# A nanobody against a helical face of pyruvate carboxylase subunit B

A tyrosine sat in the middle of this site, on a helix that all three of the nanobody's binding loops reached. The target was pyruvate carboxylase subunit B from Geoglobus acetivorans, possibly just one domain of it. Every structure and binding outcome here came from computation, not experiment.

Target sequence: MSVYHDLKKSLEKYFEDVREGGFSYKRIEWELDNLIYPYIGNFLATGDISRDEARELFRYCEERLKEFREDL

Starting nanobody: QVQLVESGGGVVQTGDSLMLSCTVSGHIFSTNDMGWFRQTPRKQREFVAAIAAKGGRMIYGNSVKGRFTVSRDNAKNMVYLRMNSLKPEDTAVYFCAVMREINVNFLRPSAYDYWGQGTQVTVSS

Modelled complex:
Amino acid sequence: MSVYHDLKKSLEKYFEDVREGGFSYKRIEWELDNLIYPYIGNFLATGDISRDEARELFRYCEERLKEFREDL
Amino acid sequence: QVQLVESGGGVVQTGDSLMLSCTVSGHIFSTNDMGWFRQTPRKQREFVAAIAAKGGRMIYGNSVKGRFTVSRDNAKNMVYLRMNSLKPEDTAVYFCAVMREINVNFLRPSAYDYWGQGTQVTVSS
């Protein structure tokens, strides 16, 4: 199974969990920017995912984050 | 088959330093991300730090950033947590843990498949 698919599967679980946990937009945004994006970026830097794959993962996260915006 | 054993806990004073060690046995270590968590009675385990297998990236929880340092020695199958400037609020049982698979949810205990028994750290005021 590819690193991209493992990352994507775990991101789907992340957003499921934060939705169930009632996390705020700001908390999720902070976790993405400071924790999750650097973790994904490590796999880009090592060559385990392509630039296009990283871009798709980041785009997925930004689209999911918008769903929490009403909490502002 | 995978066993994790923490050591190095104890009773220390506010402002002291302490280093925890985690020995990992079994056939999965150098390729797996590792984390440290802590827990007080009746609370969920709190994320402390993680260290990636690839690239060696270190990630810290906000309450410990700047004071704690995580590191690993793959040749010795050891993970370390150096804790500086300890506060009474750091009093907890500290656990090391390992992920079987790549997982962005490293802040969550549910992402970790194997856990040690924990080591107690008590910081006196």
């Amino acid at each position: 199974m590819s690193v991209y698919h493992d990352l994507k599967k775990s991101l789907e679980k992340y957003f499921e969990d934060v939705r169930e946990g009632g996390f705020s937009y700001k908390r999720i945004e902070w976790e993405l920017d400071n924790l999750i994006y650097p973790y994904i970026g490590n796999f880009l830097a090592t060559g385990d995912i392509s630039r296009d794959e990283a871009r798709e993962l980041f785009r997925y996260c930004e689209e999911r984050l918008k769903e929490f915006r009403e909490d502002l | 088959q995978v066993q994790l054993v923490e050591s190095g806990g104890g009773v220390v004073q506010t402002g002291d330093s302490l280093m925890l060690s985690c020995t990992v046995s079994g056939h999965i270590f150098s390729t797996n991300d590792m984390g440290w968590f802590r827990q007080t009675p009746r609370k969920q385990r709190e994320f402390v730090a993680a260290i990636a297998a690839k690239g060696g990236r270190m990630i810290y929880g906000n309450s410990v950033k700047g004071r704690f340092t995580v590191s690993r020695d793959n040749a010795k199958n050891m993970v370390y947590l150096r804790m500086n400037s300890l506060k009474p609020e750091d009093t907890a049982v500290y656990f090391c843990a390992v992920m079987r698979e790549i997982n962005v949810n490293f802040l969550r205990p549910s992402a970790y498949d194997y856990w040690g028994q924990g080591t107690q750290v008590t910081v006196s005021s």

Residues are numbered sequentially along each chain, not by an antibody scheme. The central tyrosine was the target's Y39. Each round made one mutation in the current lead, the best design up to that point.

## CDR3 around the central tyrosine

Round 1 tried F106P, replacing a binder ring that lay against the target's L35 and Y39. The mutation was predicted to weaken binding. No reliable pose emerged, but proline probably could not cover the same surface and may have constrained the loop.

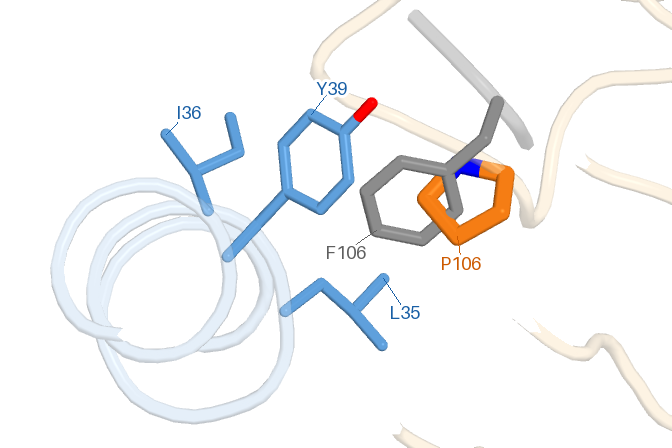
F106P near target L35, I36 and Y39, with the old side chain gray, the new one orange and target residues blue. Only one of the repeated predictions is pictured each time, with dashes for its possible hydrogen bonds; the text goes by what most predictions agree on, which may be fewer bonds.

Round 2 made N103I, at a residue whose backbone hydrogen-bonded to target Y39. Swapping in isoleucine left a much weaker predicted binder, with no dependable pose. A greasy side chain branching next to the backbone may have disfavored the loop shape that bond required.

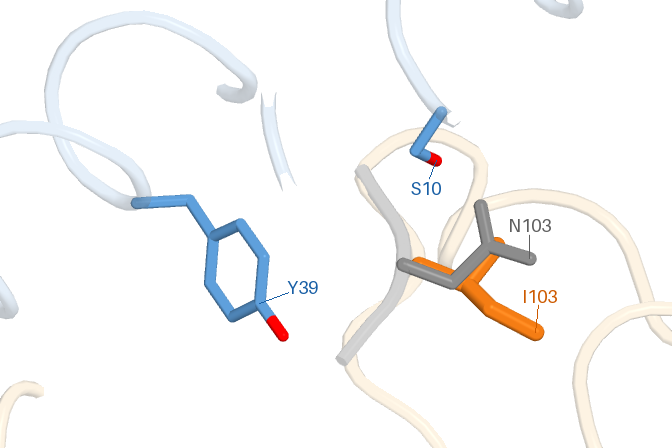
N103I beside target S10 and Y39.

Round 3 tested V104W. The valine nestled among the target's S10, L11, I36 and Y39, and its backbone hydrogen-bonded to S10. Set against the current lead, the variant was far inferior in computed binding. It could not be placed with confidence, most likely because tryptophan was too large for this hollow between helices.

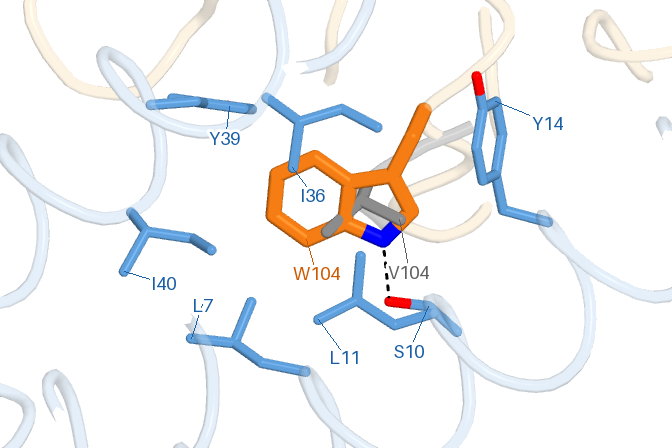
V104W amid target L7, S10, L11, Y14, I36, Y39 and I40.

Round 4 added a hydroxyl to the ring lying on target L35 and Y39, through F106Y. Its effect on predicted binding was to reduce it. The tyrosine kept that packing and hydrogen-bonded to the backbone of L35. Nearby, binder N103 gained a hydrogen bond to target S10 and V104 reached Y14, while N105 lost its bond to the S10 backbone. The new bonds perhaps did not repay the cost of burying a hydroxyl and shifting the loop.

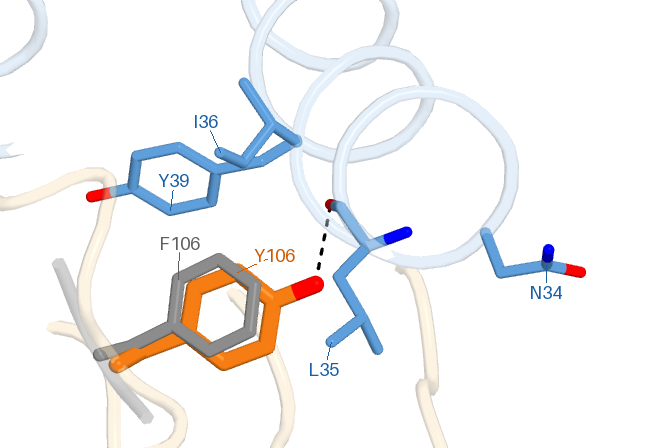
F106Y with target N34, L35, I36 and Y39.

## Polar contacts from CDR2 and CDR1

Round 5 introduced G55Y in CDR2, where the glycine only grazed target N42 and T46. What this did was reduce predicted binding. The ring rested on T46, but neighboring binder K54 lost its backbone hydrogen bond to N42 and its packing against D48, and N105 lost its bond to S10. Making room for the ring may have displaced the loop.

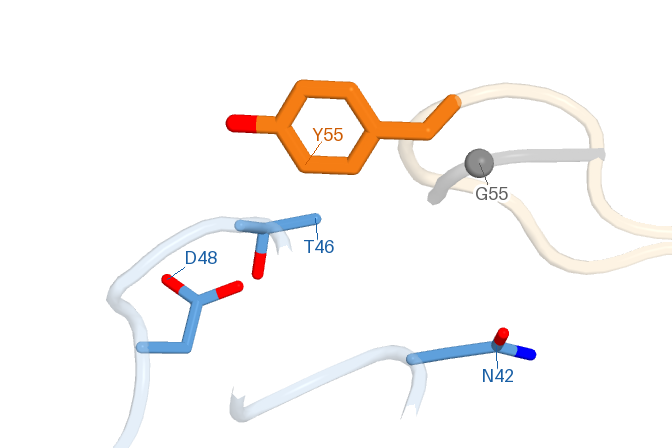
G55Y near target N42, T46 and D48.

Round 6 tried K54H. The lysine lay against target D48 in a salt bridge, with its backbone bonded to N42. The modeled complex suggested looser binding than the current lead's. Histidine kept the backbone bond and touched T46, but the salt bridge disappeared, as did the N105 bond to S10. A shorter, mostly neutral side chain was probably a poor partner for the aspartate.

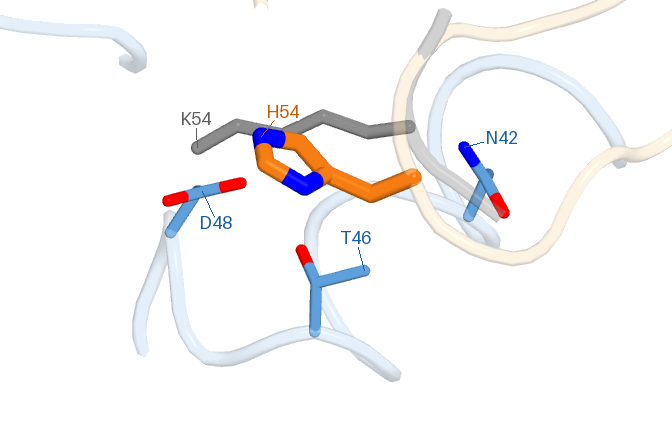
K54H facing target N42, T46 and D48.

Round 7 reversed a CDR1 charge with D33K, where the aspartate touched and hydrogen-bonded to target Y39. This sharply weakened predicted binding, and no trustworthy pose remained. Lysine cannot accept a hydrogen bond from a tyrosine hydroxyl, and its length may also have crowded the site.

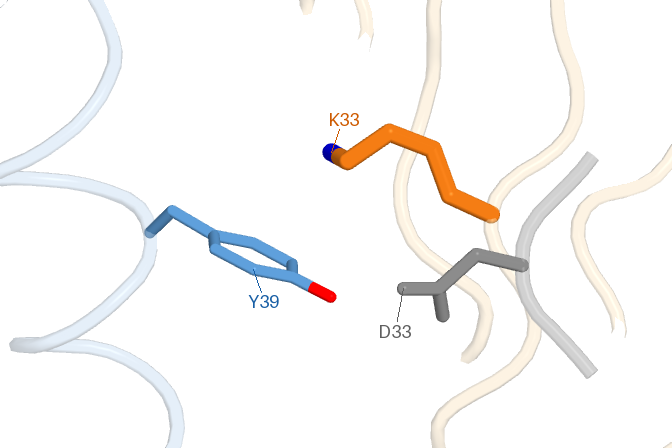
D33K next to target Y39.

## The flanks of the CDR3 contact

Round 8 tested L107W, at a leucine resting on target E31 and L35. Swapping in tryptophan produced a stronger predicted binder, which became the current lead. The indole kept those contacts and also reached Y14 and I36. This position apparently had room for a broad ring that could span neighboring helices.

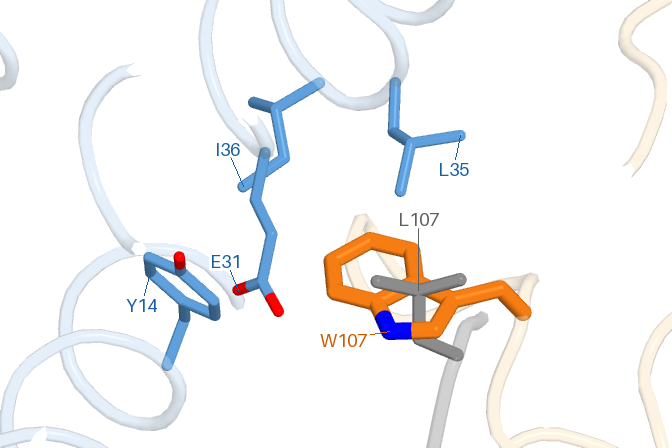
L107W among target Y14, E31, L35 and I36.

Round 9 made I102L, where the isoleucine now touched target V3, D6, L7, Y39 and F43. Compared with the current lead, the variant's computed binding was inferior. Leucine held on to D6, L7 and F43 but lost V3 and Y39. Since the two residues are the same size, the position of the branch was the likely cause.

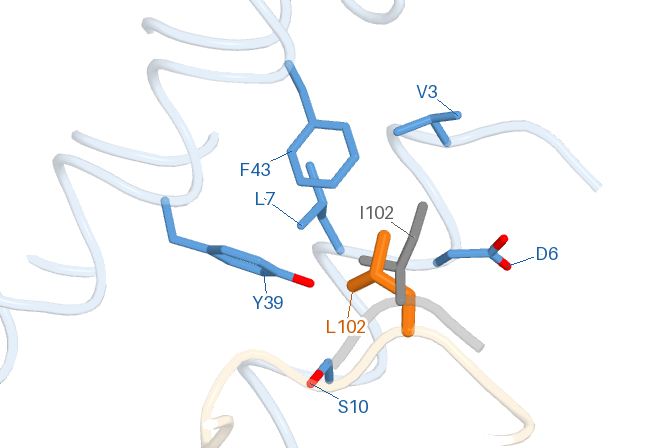
I102L with target V3, D6, L7, S10, Y39 and F43.

Round 10 tried N103S at the residue bonded through its backbone to target Y39. It did essentially nothing to predicted binding and was not kept. The backbone bond survived, although binder K54 slipped off T46 and I102 off D6. Taken with the isoleucine result, this suggested that a small polar residue was enough to support the loop.

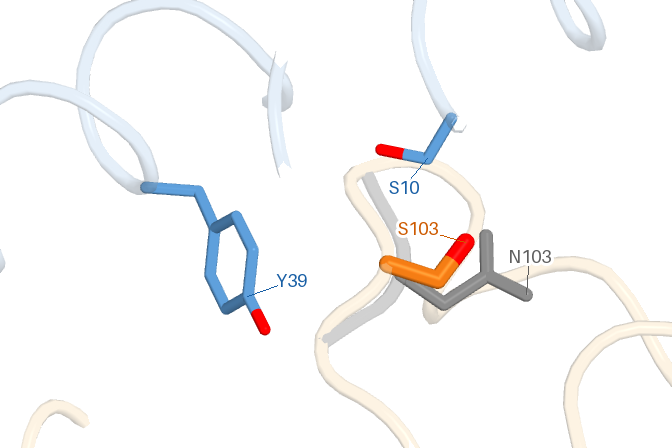
N103S beside target S10 and Y39.

## In and around CDR1 and CDR2

Round 11 put G55L at the glycine that skimmed target N42 and T46. Predicted binding stayed about as it was, so glycine was retained. Leucine touched A45 and T46, and binder N103 gained a hydrogen bond to S10. Unlike tyrosine, it left the K54 contacts intact, which may be why it was tolerated.

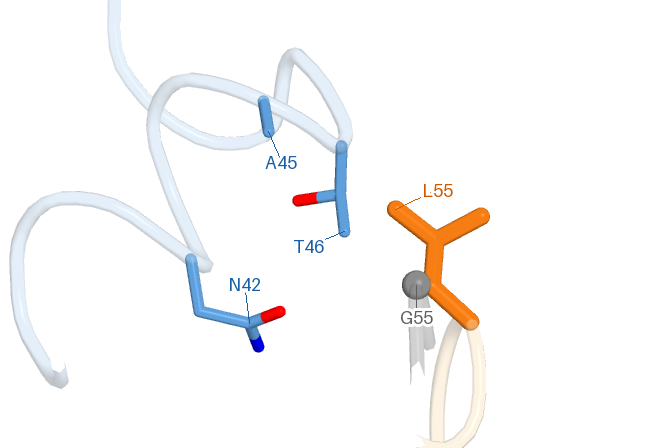
G55L near target N42, A45 and T46.

Round 12 tested N32D, at a CDR1 residue with no consistent target contact. The model suggested much tighter binding, and the variant became the current lead. The aspartate made no lasting contact either. Elsewhere, binder I59 settled against target L35 and P38 and M99 against Y39, while Y39 lost its hydrogen bond with D33 and its packing with I102. These shifts did not explain so large a gain, though an indirect effect on loop shape was possible.

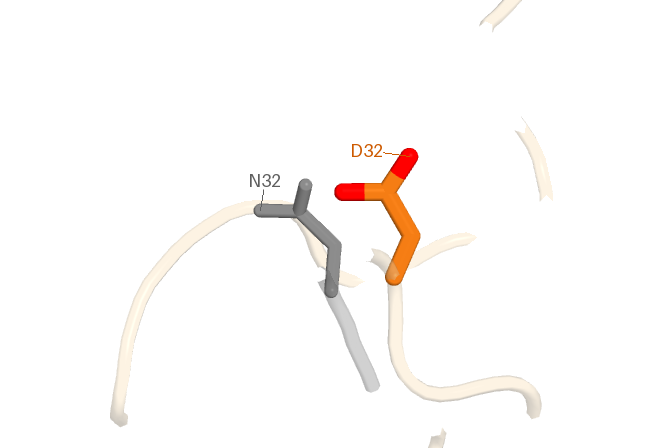
N32D, with no target residue close enough to be drawn.

Round 13 made K54E. The lysine was touching target T46 and D48, with its salt bridge to D48 and backbone bond to N42 in place. The mutation greatly weakened predicted binding. Glutamate lost both bonds and merely brushed T46, while binder I59 left L35 and I102 regained Y39. Repulsion from D48 would explain why this charge reversal cost more than histidine had.

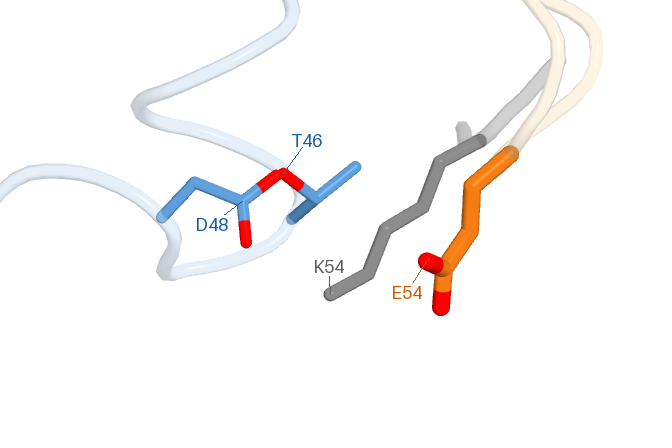
K54E facing target T46 and D48.

Round 14 tried A52Y, where the alanine scarcely reached target N42. Introducing tyrosine left a far weaker predicted binder. The ring lay on Y39 and N42, and binder R57, I102 and R108 picked up contacts with P38, Y39 and F23, respectively. However, I59 came away from L35, P38 and Y39. The added bulk probably pushed that part of CDR2 off the helix.

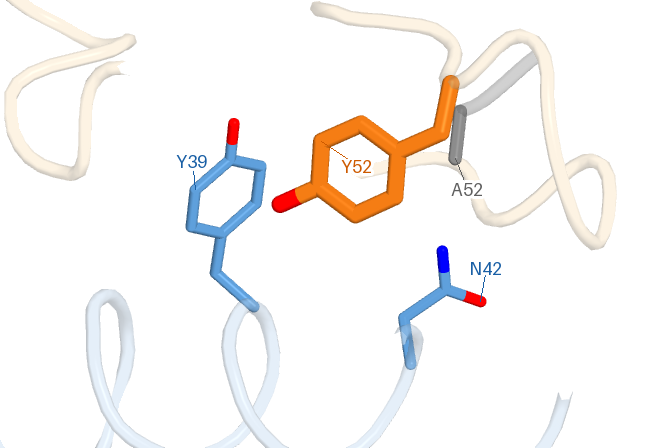
A52Y against target Y39 and N42.

## The CDR3 core and the CDR2 rim

Round 15 tested V104S, at the valine enclosed by target S10, L11, I36 and Y39. Against the current lead, its computed binding was far inferior. Serine kept the backbone bond to S10 and added further hydrogen bonds to that residue, but it no longer reached I36. Binder K54 also lost its bond to N42, while I102 regained Y39. With tryptophan also disfavored, the hollow appeared to need a compact nonpolar group, for which extra hydrogen bonds were no substitute.

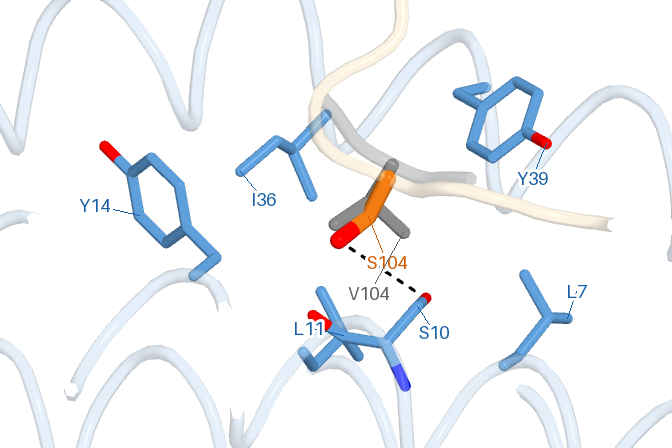
V104S amid target L7, S10, L11, Y14, I36 and Y39.

Round 16 repeated N103S, now alongside D32, with the asparagine's backbone still bonded to target Y39. Again it did essentially nothing to predicted binding, and asparagine stayed. The backbone bond held. Binder D33 and I102 recovered their Y39 contacts and N105 its bond to S10, while K54 left T46 and M99 left Y39. These exchanges seemed to balance out.

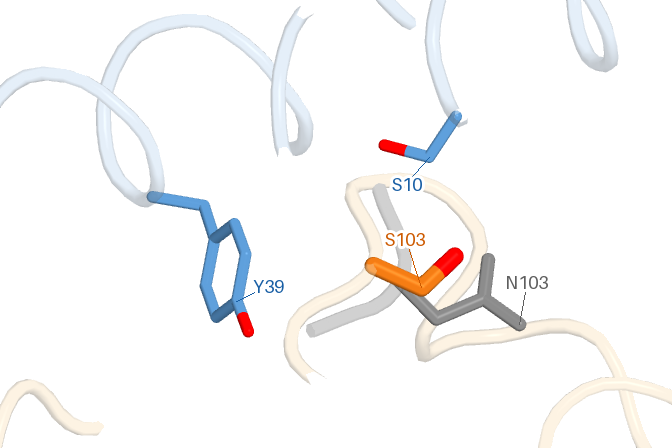
N103S in the D32 background, beside target S10 and Y39.

Round 17 placed G55N at the glycine lying just off target N42 and T46. The upshot was reduced predicted binding. Asparagine hydrogen-bonded to N42 and touched T46, but binder K54 lost its own backbone bond to N42, and I59 left L35. Tyrosine here had disrupted the same K54 bond and leucine had not, so preserving it probably mattered more than adding contacts.

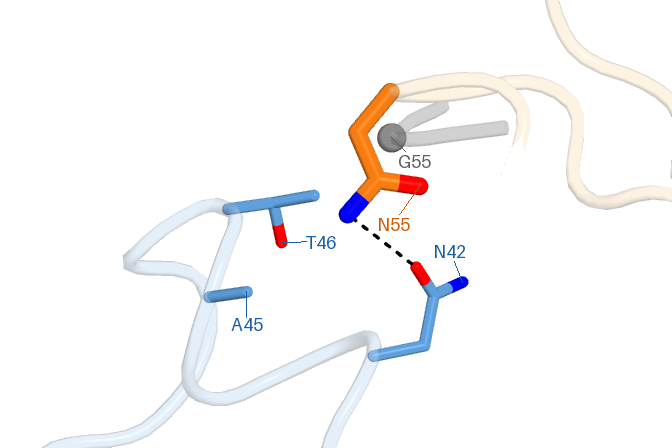
G55N near target N42, A45 and T46.

Round 18 tried R57L, at an arginine that by then rested on target N42. The modeled complex suggested tighter binding, and this variant became the current lead. Leucine covered P38, Y39 and N42. The binder's D33 and N105 regained their hydrogen bonds, and R108 formed a salt bridge with target D17, although I59 left L35 and P38 and K54 no longer packed against D48. A nonpolar side chain likely suited the proline and tyrosine rings better than a long, charged one.

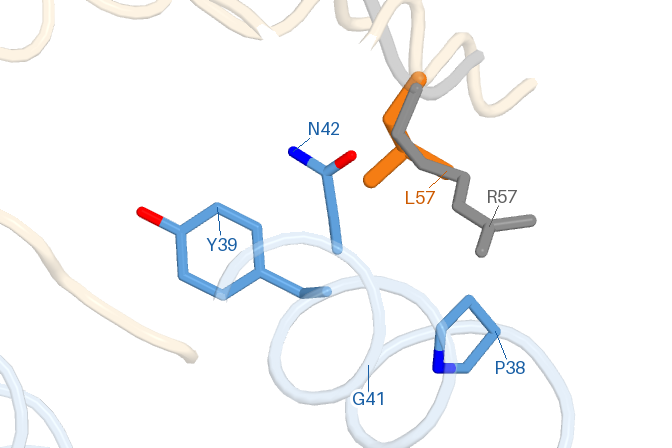
R57L with target P38, Y39, G41 and N42.

Round 19 made I102V, trimming the isoleucine that touched target V3, D6, L7, Y39 and F43. It had no appreciable effect on predicted binding and was not adopted. Valine lost only V3. It shares isoleucine's branch next to the backbone and, unlike leucine, kept Y39, suggesting that this shape mattered more than reach.

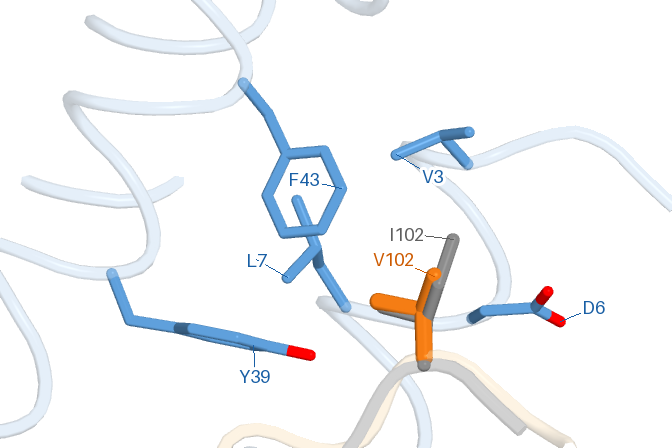
I102V with target V3, D6, L7, Y39 and F43.

## The assembled interface

The best design came from round 18 and carried N32D, R57L and L107W. Its interface was modeled with confidence, and its predicted binding was far better than that of the starting nanobody.

Final nanobody: QVQLVESGGGVVQTGDSLMLSCTVSGHIFSTDDMGWFRQTPRKQREFVAAIAAKGGLMIYGNSVKGRFTVSRDNAKNMVYLRMNSLKPEDTAVYFCAVMREINVNFWRPSAYDYWGQGTQVTVSS

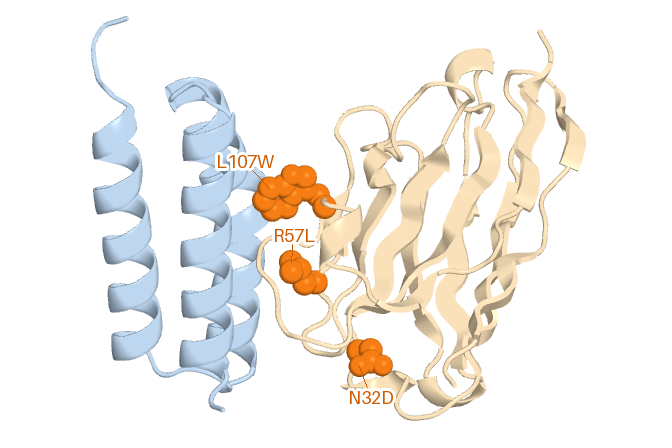
The final complex, with the target pale blue, the binder pale orange and side chains that differ from the start as orange spheres.

## What the target wanted

The predictions favored a binder that surrounded target Y39, with hydrogen bonds from D33 and the backbone of position 103, and nonpolar contact from L57, M99, I102, V104 and F106. Within CDR3, they favored isoleucine or valine at 102, asparagine or serine at 103, a compact valine in the hollow at 104, phenylalanine at 106, and tryptophan at 107 to span target Y14, L35 and I36.

Outside CDR3, they favored lysine at 54 opposite target D48, with its backbone bond to N42 preserved. Alanine suited 52, glycine or leucine suited 55, and leucine suited 57. Aspartate at 32 gave a large predicted gain for reasons that remained unclear.

They disfavored charge reversal at 33 or 54, histidine at 54, tyrosine at 52 or 55, leucine at 102, isoleucine at 103, tryptophan at 104 and proline at 106. Serine at 104, tyrosine at 106 and asparagine at 55 each added hydrogen bonding yet lowered predicted binding, so the models generally favored well-fitted nonpolar packing over extra polar contacts.